# Antibody Fv variants against a DUF4440 domain-containing protein

The target is a DUF4440 domain-containing protein from Gammaproteobacteria.

Target sequence: MHTSLKKKLVELELYLLKADVRVSVQDLDQLIHDDFLEFGGSGISFGKKEVLKQLPREKCPEFSATAFELRHLSCDVAQLVYRATMKKPGEFITRYSLRSSLWRKSQGRWQMIFHQGTPCEPF

Starting Fv, numbered sequentially along each chain: VH: QVQLVQSGAEVKKPGASVKVSCKASGYTIKYYALHWVRQAPGQGLEWMGYIQPLIDLEKYNEKFRGKATMTSDTSASTAYMELSSLRSDDTAVYYCARNNKRTEALDYWGQGTTVTVSS VL: DIVMTQSPSTLSASVGDRVTITCKASQDIGIYLAWYQQKPGKAPKLLISDASSLQSGVPSRFSGSGSGTEFTLTISSLQPDDFATYFCQQYKTTSLTFGQGTKLEIK

The two are predicted to dock like this:
């Protein structure tokens, strides 16, 4: 397991959670692969077009993300798994999930190609 | 307070190279695109390109590919732009500027670095 | 590249005048246009982003309008500090381009 790669991909993952990044269509476009797929916690699926359209229009939830583990799947594909909490603006309820992201390196940079959140019990 | 402070004026002969620095304070440089813009004497503004270190992204105006090289040292909060094979028409003021993440407009600018190329 | 064309190139006006500077894009850029003010020997200063959104600290006498291919910068009552060169700039694409500038001079 390459420690500098884990640090880099965790930084990129957390970057995508920042409020000021989630309103930046250019940052999202550059960090999210054109073939991106997400399975949402509610069981819906969506791609990059929906992310670029929807995220800038949403109020950013409060996120926390911990217990990151990196799985190096190939020279240009890595998986981050971690625990997350999310609290939507104006709500009392904190949602807990286990998260998985796949990152792919091409042309010298990493882009997210897959994300999935699975609702779970509080931890 | 966000601030960009550039290196001082340079006088060079044709064929030489020059490296302009841009030291940032008040923000973390690796999270923002840092642009370079030139202005020849009496002329308008010309975009040269940008880098964003966190994403490992560089983009050059094709006019400056092979001429300009943009780099950064994030631990020193400093970006660099190097011009090679200088010609008299490279005489200009060179600015660094930071993007605004929401609008992508250039909201903070360095004071400019004058590069004069004369024989 | 998207060509940005400003008019007029030079504008003479007096303190208290209302002035309008125009900027035309060679293709549809939506609202992704900024206006900058530059005084001699100084760096440009961002005035307006997204065609009409005033940057913090910019006097309310400055306003911007337009979308698509035609945009205007208006100064409702010129002050001595407003005599400068003004540039528009598009950021619809990641290859930024500027207008050639409009010099606003004292009449």
């Amino acid at each position: 397991m390459h420690t500098s790669l884990k640090k880099k991909l965790v930084e990129l993952e957390l970057y995508l959670l920042k409020a000021d990044v989630r309103v930046s269509v250019q940052d999202l476009d550059q960090l999210i692969h054109d073939d991106f797929l997400e399975f949402g916690g509610s069981g819906i699926s969506f791609g990059k077009k929906e992310v670029l359209k929807q995220l800038p229009r949403e109020k950013c939830p409060e996120f926390s993300a911990t217990a990151f583990e990196l799985r190096h799947l190939s020279c240009d594909v890595a998986q981050l798994v971690y625990r997350a909490t999310m609290k939507k603006p104006g709500e009392f309820i904190t949602r807990y999930s286990l998260r998985s992201s796949l990152w792919r390196k091409s042309q010298g940079r990493w882009q997210m190609i897959f994300h999935q959140g699975t609702p779970c019990e509080p931890f | 307070q966000v601030q960009l402070v550039q290196s001082g004026a340079e006088v060079k002969k044709p064929g030489a190279s020059v490296k302009v620095s841009c030291k940032a304070s008040g923000y973390t440089i690796k999270y923002y695109a840092l642009h370079w813009v030139r202005q020849a004497p009496g002329q308008g503004l010309e975009w040269m390109g940008y880098i964003q270190p966190l994403i490992d992204l560089e983009k050059y105006n094709e006019k400056f590919r092979g001429k300009a090289t943009m780099t950064s040292d994030t631990s020193a909060s400093t970006a660099y732009m190097e011009l090679s094979s200088l010609r008299s028409d490279d005489t200009a003021v060179y600015y660094c500027a930071r993007n605004n993440k929401r609008t992508e407009a250039l909201d903070y600018w360095g004071q400019g670095t004058t590069v004069t190329v004369s024989s | 590249d998207i060509v940005m064309t400003q008019s007029p190139s030079t504008l003479s006006a007096s303190v208290g005048d209302r002035v309008t500077i125009t900027c035309k894009a060679s293709q549809d850029i939506g609202i992704y246009l900024a206006w900058y003010q530059q005084k001699p020997g100084k760096a440009p200063k961002l005035l307006i982003s997204d065609a009409s959104s005033l940057q913090s600290g910019v006097p309310s006498r400055f306003s911007g309008s337009g979308s698509g291919t035609e945009f205007t910068l208006t100064i409702s009552s010129l002050q001595p500090d407003d005599f400068a060169t003004y540039f528009c700039q598009q950021y619809k694409t990641t290859s930024l381009t500027f207008g050639q500038g409009t010099k606003l001079e004292i009449k």

Every structure and outcome here is a computer prediction of binding, with nothing measured at the bench.

## VH D56P

VH D56P, in CDR-H2, is computed to be unfavorable against the parent, the starting Fv. The aspartate forms a salt bridge with target K8, whereas the proline design cannot be placed reliably on the target. Losing the charge may be the cost, though proline could also distort the loop.

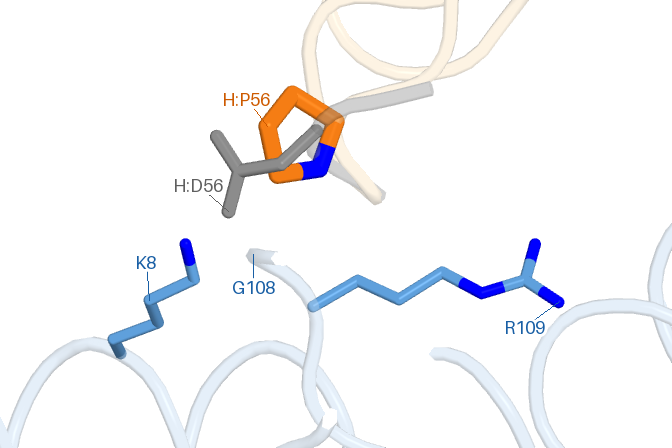
VH D56P, with the old side chain in gray, the new one in orange, and target K8, G108 and R109 in blue. The close-ups each come from a single predicted structure, whose polar contacts are dashed; the text counts only contacts that most of the models share.

## VH L54K

Also in CDR-H2, VH L54K is computed to be unfavorable. The leucine rests against target E11, L12 and Y15 and makes a backbone hydrogen bond to target K8. With lysine, no dependable binding mode emerges. Despite the nearby glutamate, this helical patch probably suits a hydrocarbon better than a charge.

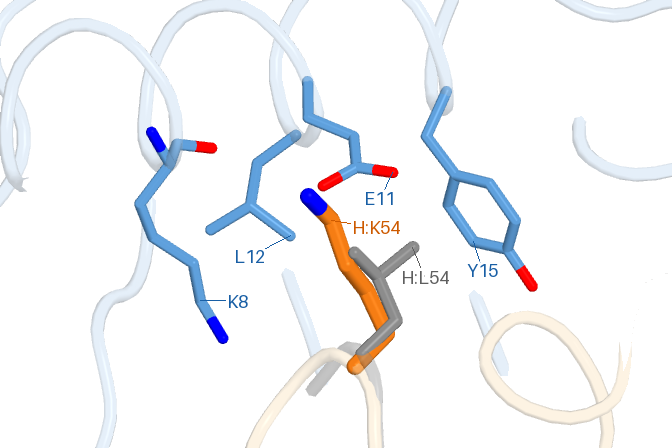
VH L54K laid onto the parent's pose, with target K8, E11, L12 and Y15.

## VH R102W

The computed effect of VH R102W, in CDR-H3, is unfavorable. The arginine leans on target V23, a contact that might seem to invite a hydrophobic residue. Yet the tryptophan design's placement is uncertain, perhaps because a rigid ring system cannot adapt as arginine's flexible chain does.

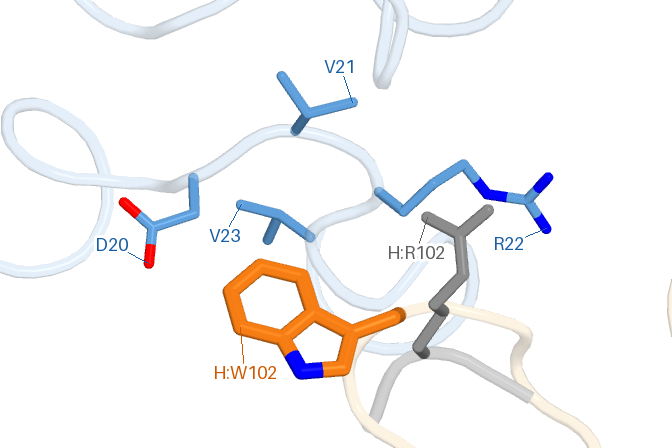
VH R102W with target D20, V21, R22 and V23.

## VH I55V

VH I55V is computed to be unfavorable. This CDR-H2 isoleucine touches target L31, and the valine design has no well-defined pose. Valine keeps the branching but is one carbon shorter, so it may fall short of that hydrophobic partner.

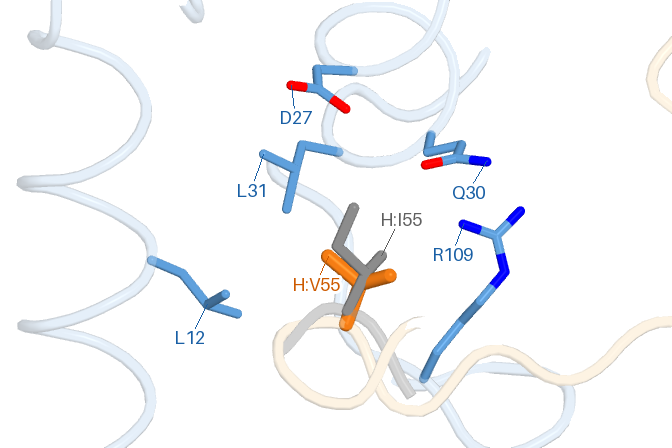
VH I55V with target L12, D27, Q30, L31 and R109.

## VH Y31N

In CDR-H1, VH Y31N comes out of the computation as unfavorable. The tyrosine lies against target Y15 and makes a backbone hydrogen bond to it. The new complex is too uncertain to read, but a small amide would plausibly offer less packing surface than a ring.

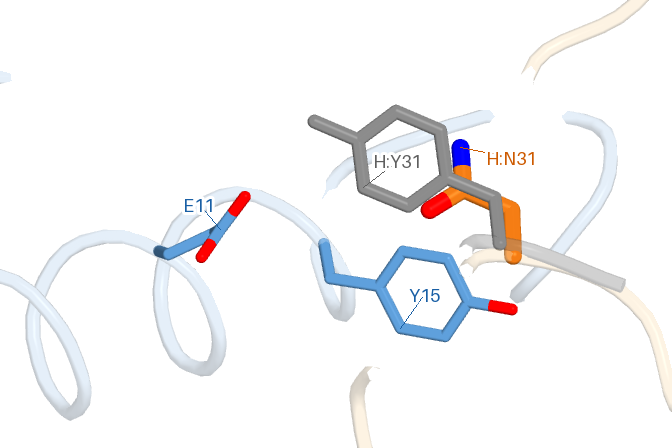
VH Y31N with target E11 and Y15.

## VH Y31F

VH Y31F, which removes only the hydroxyl, is also computed to be unfavorable and gives no trustworthy pose. In principle, phenylalanine could keep both the packing and the backbone bond to target Y15. The hydroxyl therefore seems to matter, although the parent's contacts do not show why.

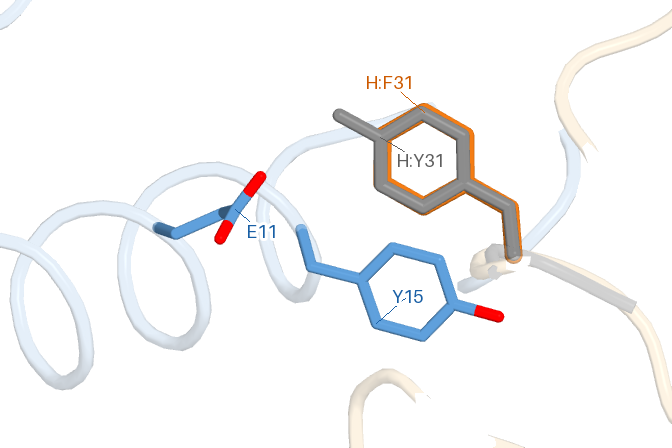
VH Y31F with target E11 and Y15.

## VH R102L

For VH R102L, the computed outcome is unfavorable. Leucine could chemically replace arginine's packing against target V23, but the design finds no convincing orientation. Together with the tryptophan result, this suggests that arginine's charge or reach offers something hydrophobicity does not.

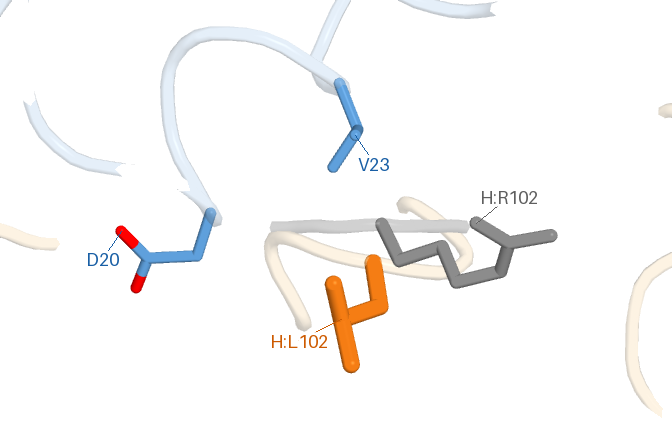
VH R102L with target D20 and V23.

## VH K30H

VH K30H, in CDR-H1, is computed to be unfavorable, leaving the starting Fv as the parent. The lysine pairs with target E11 in a salt bridge, while the histidine design's contacts cannot be assigned with confidence. Histidine is shorter and mostly uncharged at neutral pH, which likely makes it a poor substitute.

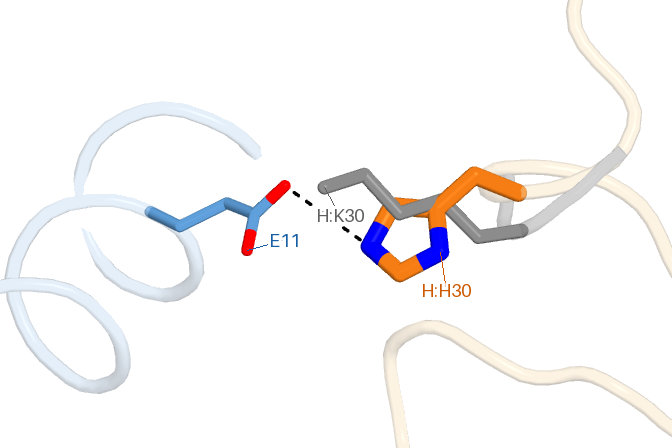
VH K30H with target E11.

## VH N99R

VH N99R, in CDR-H3, is computed to be strongly favorable. The asparagine has no consistent contact with the target. Arginine forms a salt bridge with target D27 and both packs against and hydrogen-bonds to target Q26. Its length and positive charge appear to bring an idle position into the interface.

Other contacts shift too. VH Q52 gains a hydrogen bond to target D27, and VH E104 trades its bond to target S24 for one to the backbone of target Q26. This design becomes the parent.

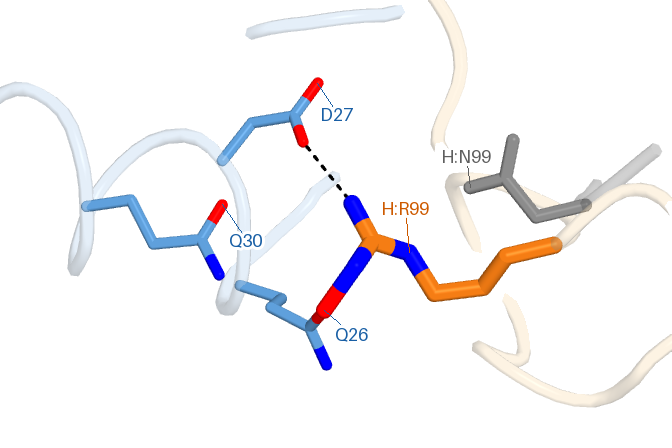
VH N99R with target Q26, D27 and Q30.

## VH L54I

Added to that parent, VH L54I is computed to be favorable by a large margin. Like leucine, isoleucine meets target E11, L12 and Y15 and makes the backbone hydrogen bond to target K8. Next door, VH I55 gains packing against target D27.

Such similar contacts do not explain so large an effect. Branching closer to the backbone may steady the loop or improve the fit, while preserving the nonpolar character that lysine gives up. The edit is carried forward.

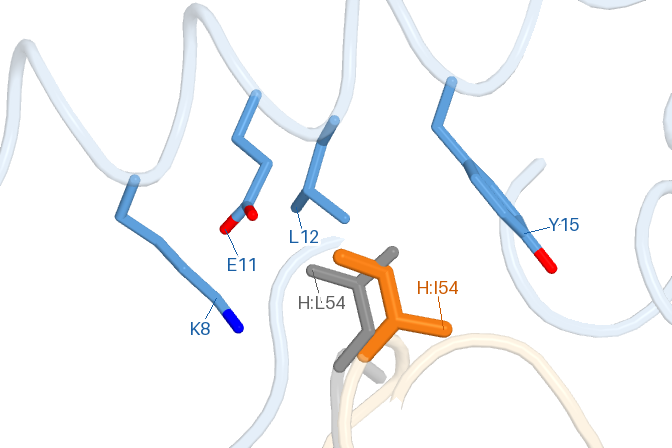
VH L54I with target K8, E11, L12 and Y15.

## VH L57F

VH L57F, in CDR-H2, is computed to be strongly unfavorable against the VH N99R/L54I parent. There the leucine contacts target Q30. Phenylalanine touches both target Q30 and R109, and VH Q52 gains a hydrogen bond to target Y15. These added contacts do not account for the result; the bulkier ring may simply fit awkwardly. Leucine stays.

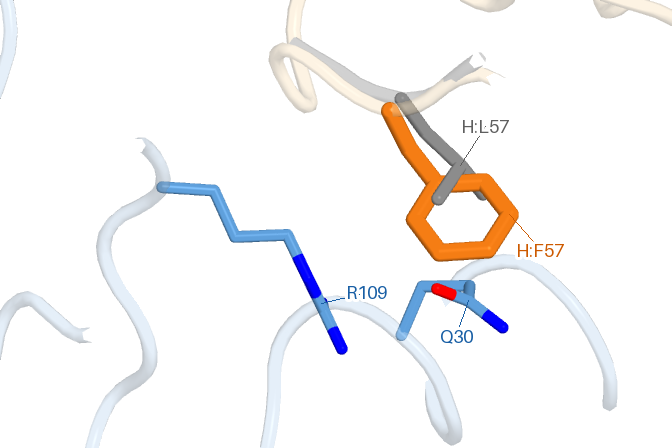
VH L57F with target Q30 and R109.

## VL Y91G

In CDR-L3, VL Y91G is computed to be favorable. The tyrosine makes no lasting target contact, whereas glycine forms a backbone hydrogen bond to target Q26. That same glutamine gains a backbone hydrogen bond from VL T93 and packing from VL T94. Removing the ring plausibly lets the loop settle around it.

Meanwhile, VH E104 regains its hydrogen bond to target S24 and loses one to target Q26, and VH I55 no longer rests on target D27. The parent now carries VH N99R/L54I and VL Y91G.

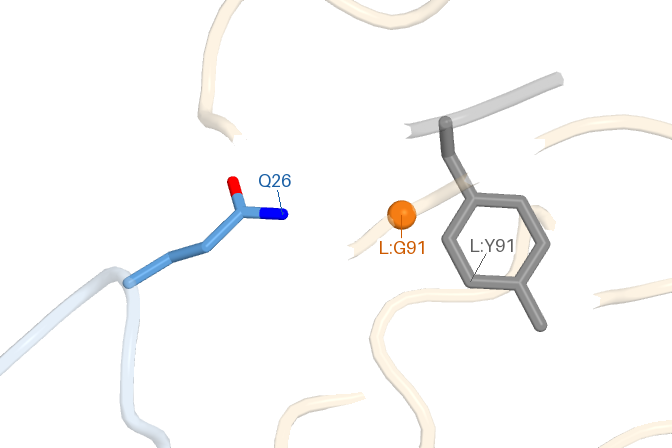
VL Y91G with target Q26.

## VH R102L on the current parent

In this background, VH R102L is again computed to be unfavorable. This time the contacts can be read: leucine sits against target V23, just as arginine does. That packing alone therefore seems insufficient to explain the preference for arginine, which is retained.

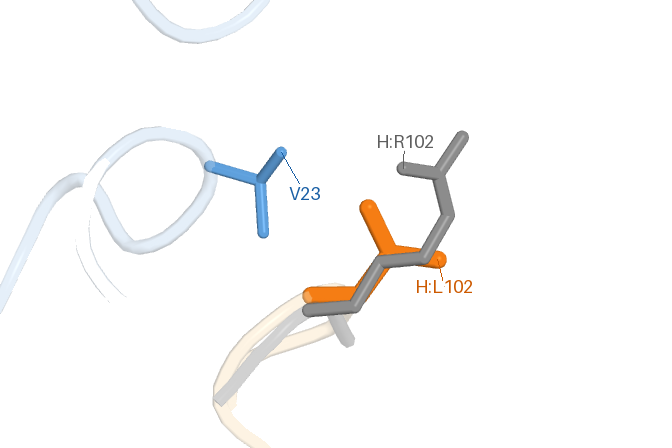
VH R102L with target V23.

## VH Y50H

VH Y50H, in CDR-H2, is computed to be roughly neutral. The tyrosine only grazes target Q30 in the parent, and histidine has no persistent target contact. There appears to be little to lose here, and the parent is unchanged.

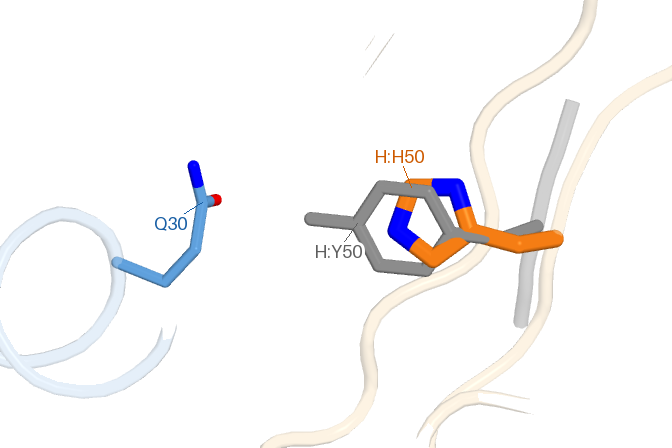
VH Y50H with target Q30.

## VH Q52K

The computed effect of VH Q52K, in CDR-H2, is unfavorable. Glutamine's hydrogen bond to target D27 becomes a salt bridge, and both the lysine and VH Y50 gain hydrogen bonds to target Q30. However, VH L57 loses its packing against target Q30, and VH R99 loses both its hydrogen bond and its packing with target Q26. Another positive charge at target D27 may disturb the arginine already there. The edit is dropped.

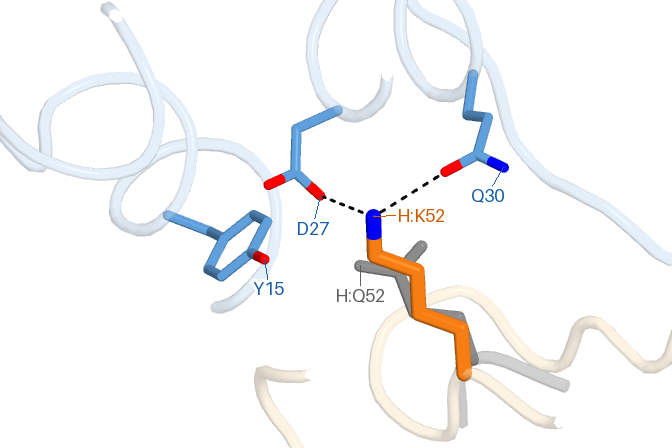
VH Q52K with target Y15, D27 and Q30.

## VH Q52V

VH Q52V is likewise computed to be unfavorable. Valine gives up the hydrogen bond to target D27 and merely brushes target Q30, to which VH Y50 gains a hydrogen bond. Glutamine stays, and it may suit this position because it can bond to the aspartate without adding charge.

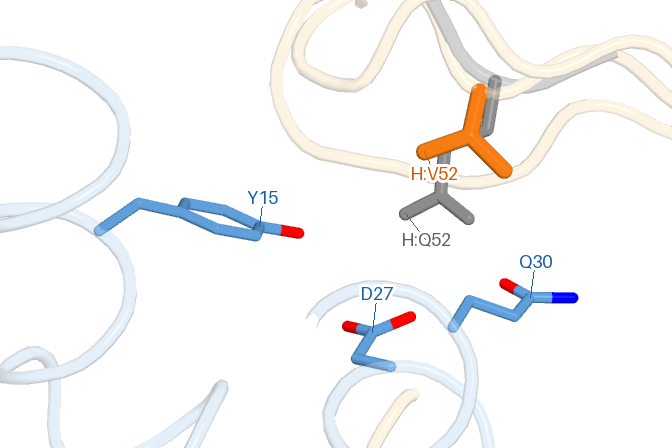
VH Q52V with target Y15, D27 and Q30.

## VL T94P

VL T94P, in CDR-L3, makes essentially no computed difference. Threonine and proline both lie against target Q26, suggesting that compact packing matters more here than the hydroxyl. The parent keeps its threonine.

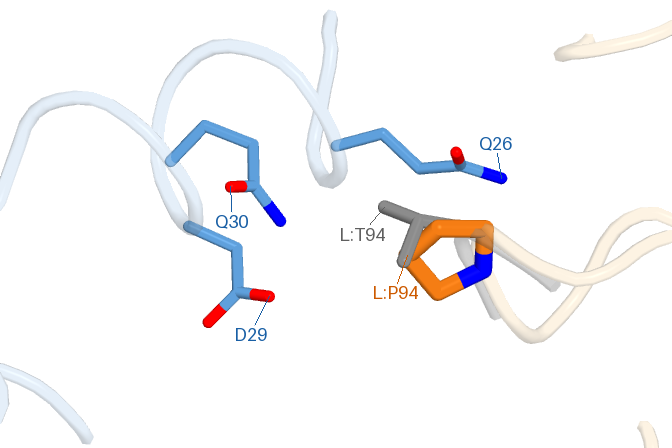
VL T94P with target Q26, D29 and Q30.

## VH L54I/N99R with VL Y91G

The best design of the series combines VH L54I/N99R with VL Y91G. Its predicted binding is far more favorable than that of the starting Fv, and its interface is modelled with confidence.

Final sequence: VH: QVQLVQSGAEVKKPGASVKVSCKASGYTIKYYALHWVRQAPGQGLEWMGYIQPIIDLEKYNEKFRGKATMTSDTSASTAYMELSSLRSDDTAVYYCARRNKRTEALDYWGQGTTVTVSS VL: DIVMTQSPSTLSASVGDRVTITCKASQDIGIYLAWYQQKPGKAPKLLISDASSLQSGVPSRFSGSGSGTEFTLTISSLQPDDFATYFCQQGKTTSLTFGQGTKLEIK

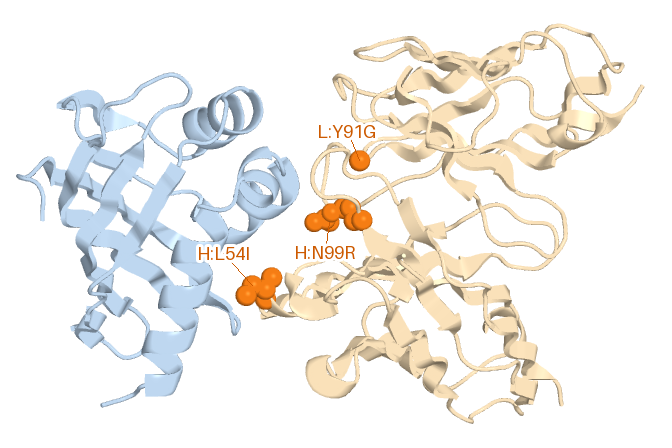
The whole final complex, with the target in pale blue, the binder in pale orange, and the changes VH L54I/N99R and VL Y91G as orange spheres.

## What this target wants from a binder

The predictions favor a polar network around target Q26 and D27. A long, positive side chain at VH 99 reaches both, while VH K101 adds a salt bridge and neutral VH Q52 a hydrogen bond to target D27. VH E104 bonds to target S24 and the backbone of target V25 and Q26. Glycine at VL 91 appears to let the CDR-L3 backbone engage target Q26.

Along the helix bearing target K8, E11, L12 and Y15, they favor isoleucine at VH 54 and tyrosine at VH 31, flanked by complementary charges: VH D56 for target K8 and VH K30 for target E11. Aliphatic VH I55 and L57 together cover target Q30, L31 and R109, and arginine is preferred at VH 102, beside target V23. VH 50 tolerates histidine and VL 94 proline, without gain.

The predictions argue against removing the flanking charges, placing lysine at VH 52 or 54, or putting valine at VH 52 or 55. They also disfavor asparagine or phenylalanine at VH 31, phenylalanine at VH 57, and hydrophobic replacements at VH 102. A new contact does not ensure better predicted binding, so weigh each against what happens to its neighbors.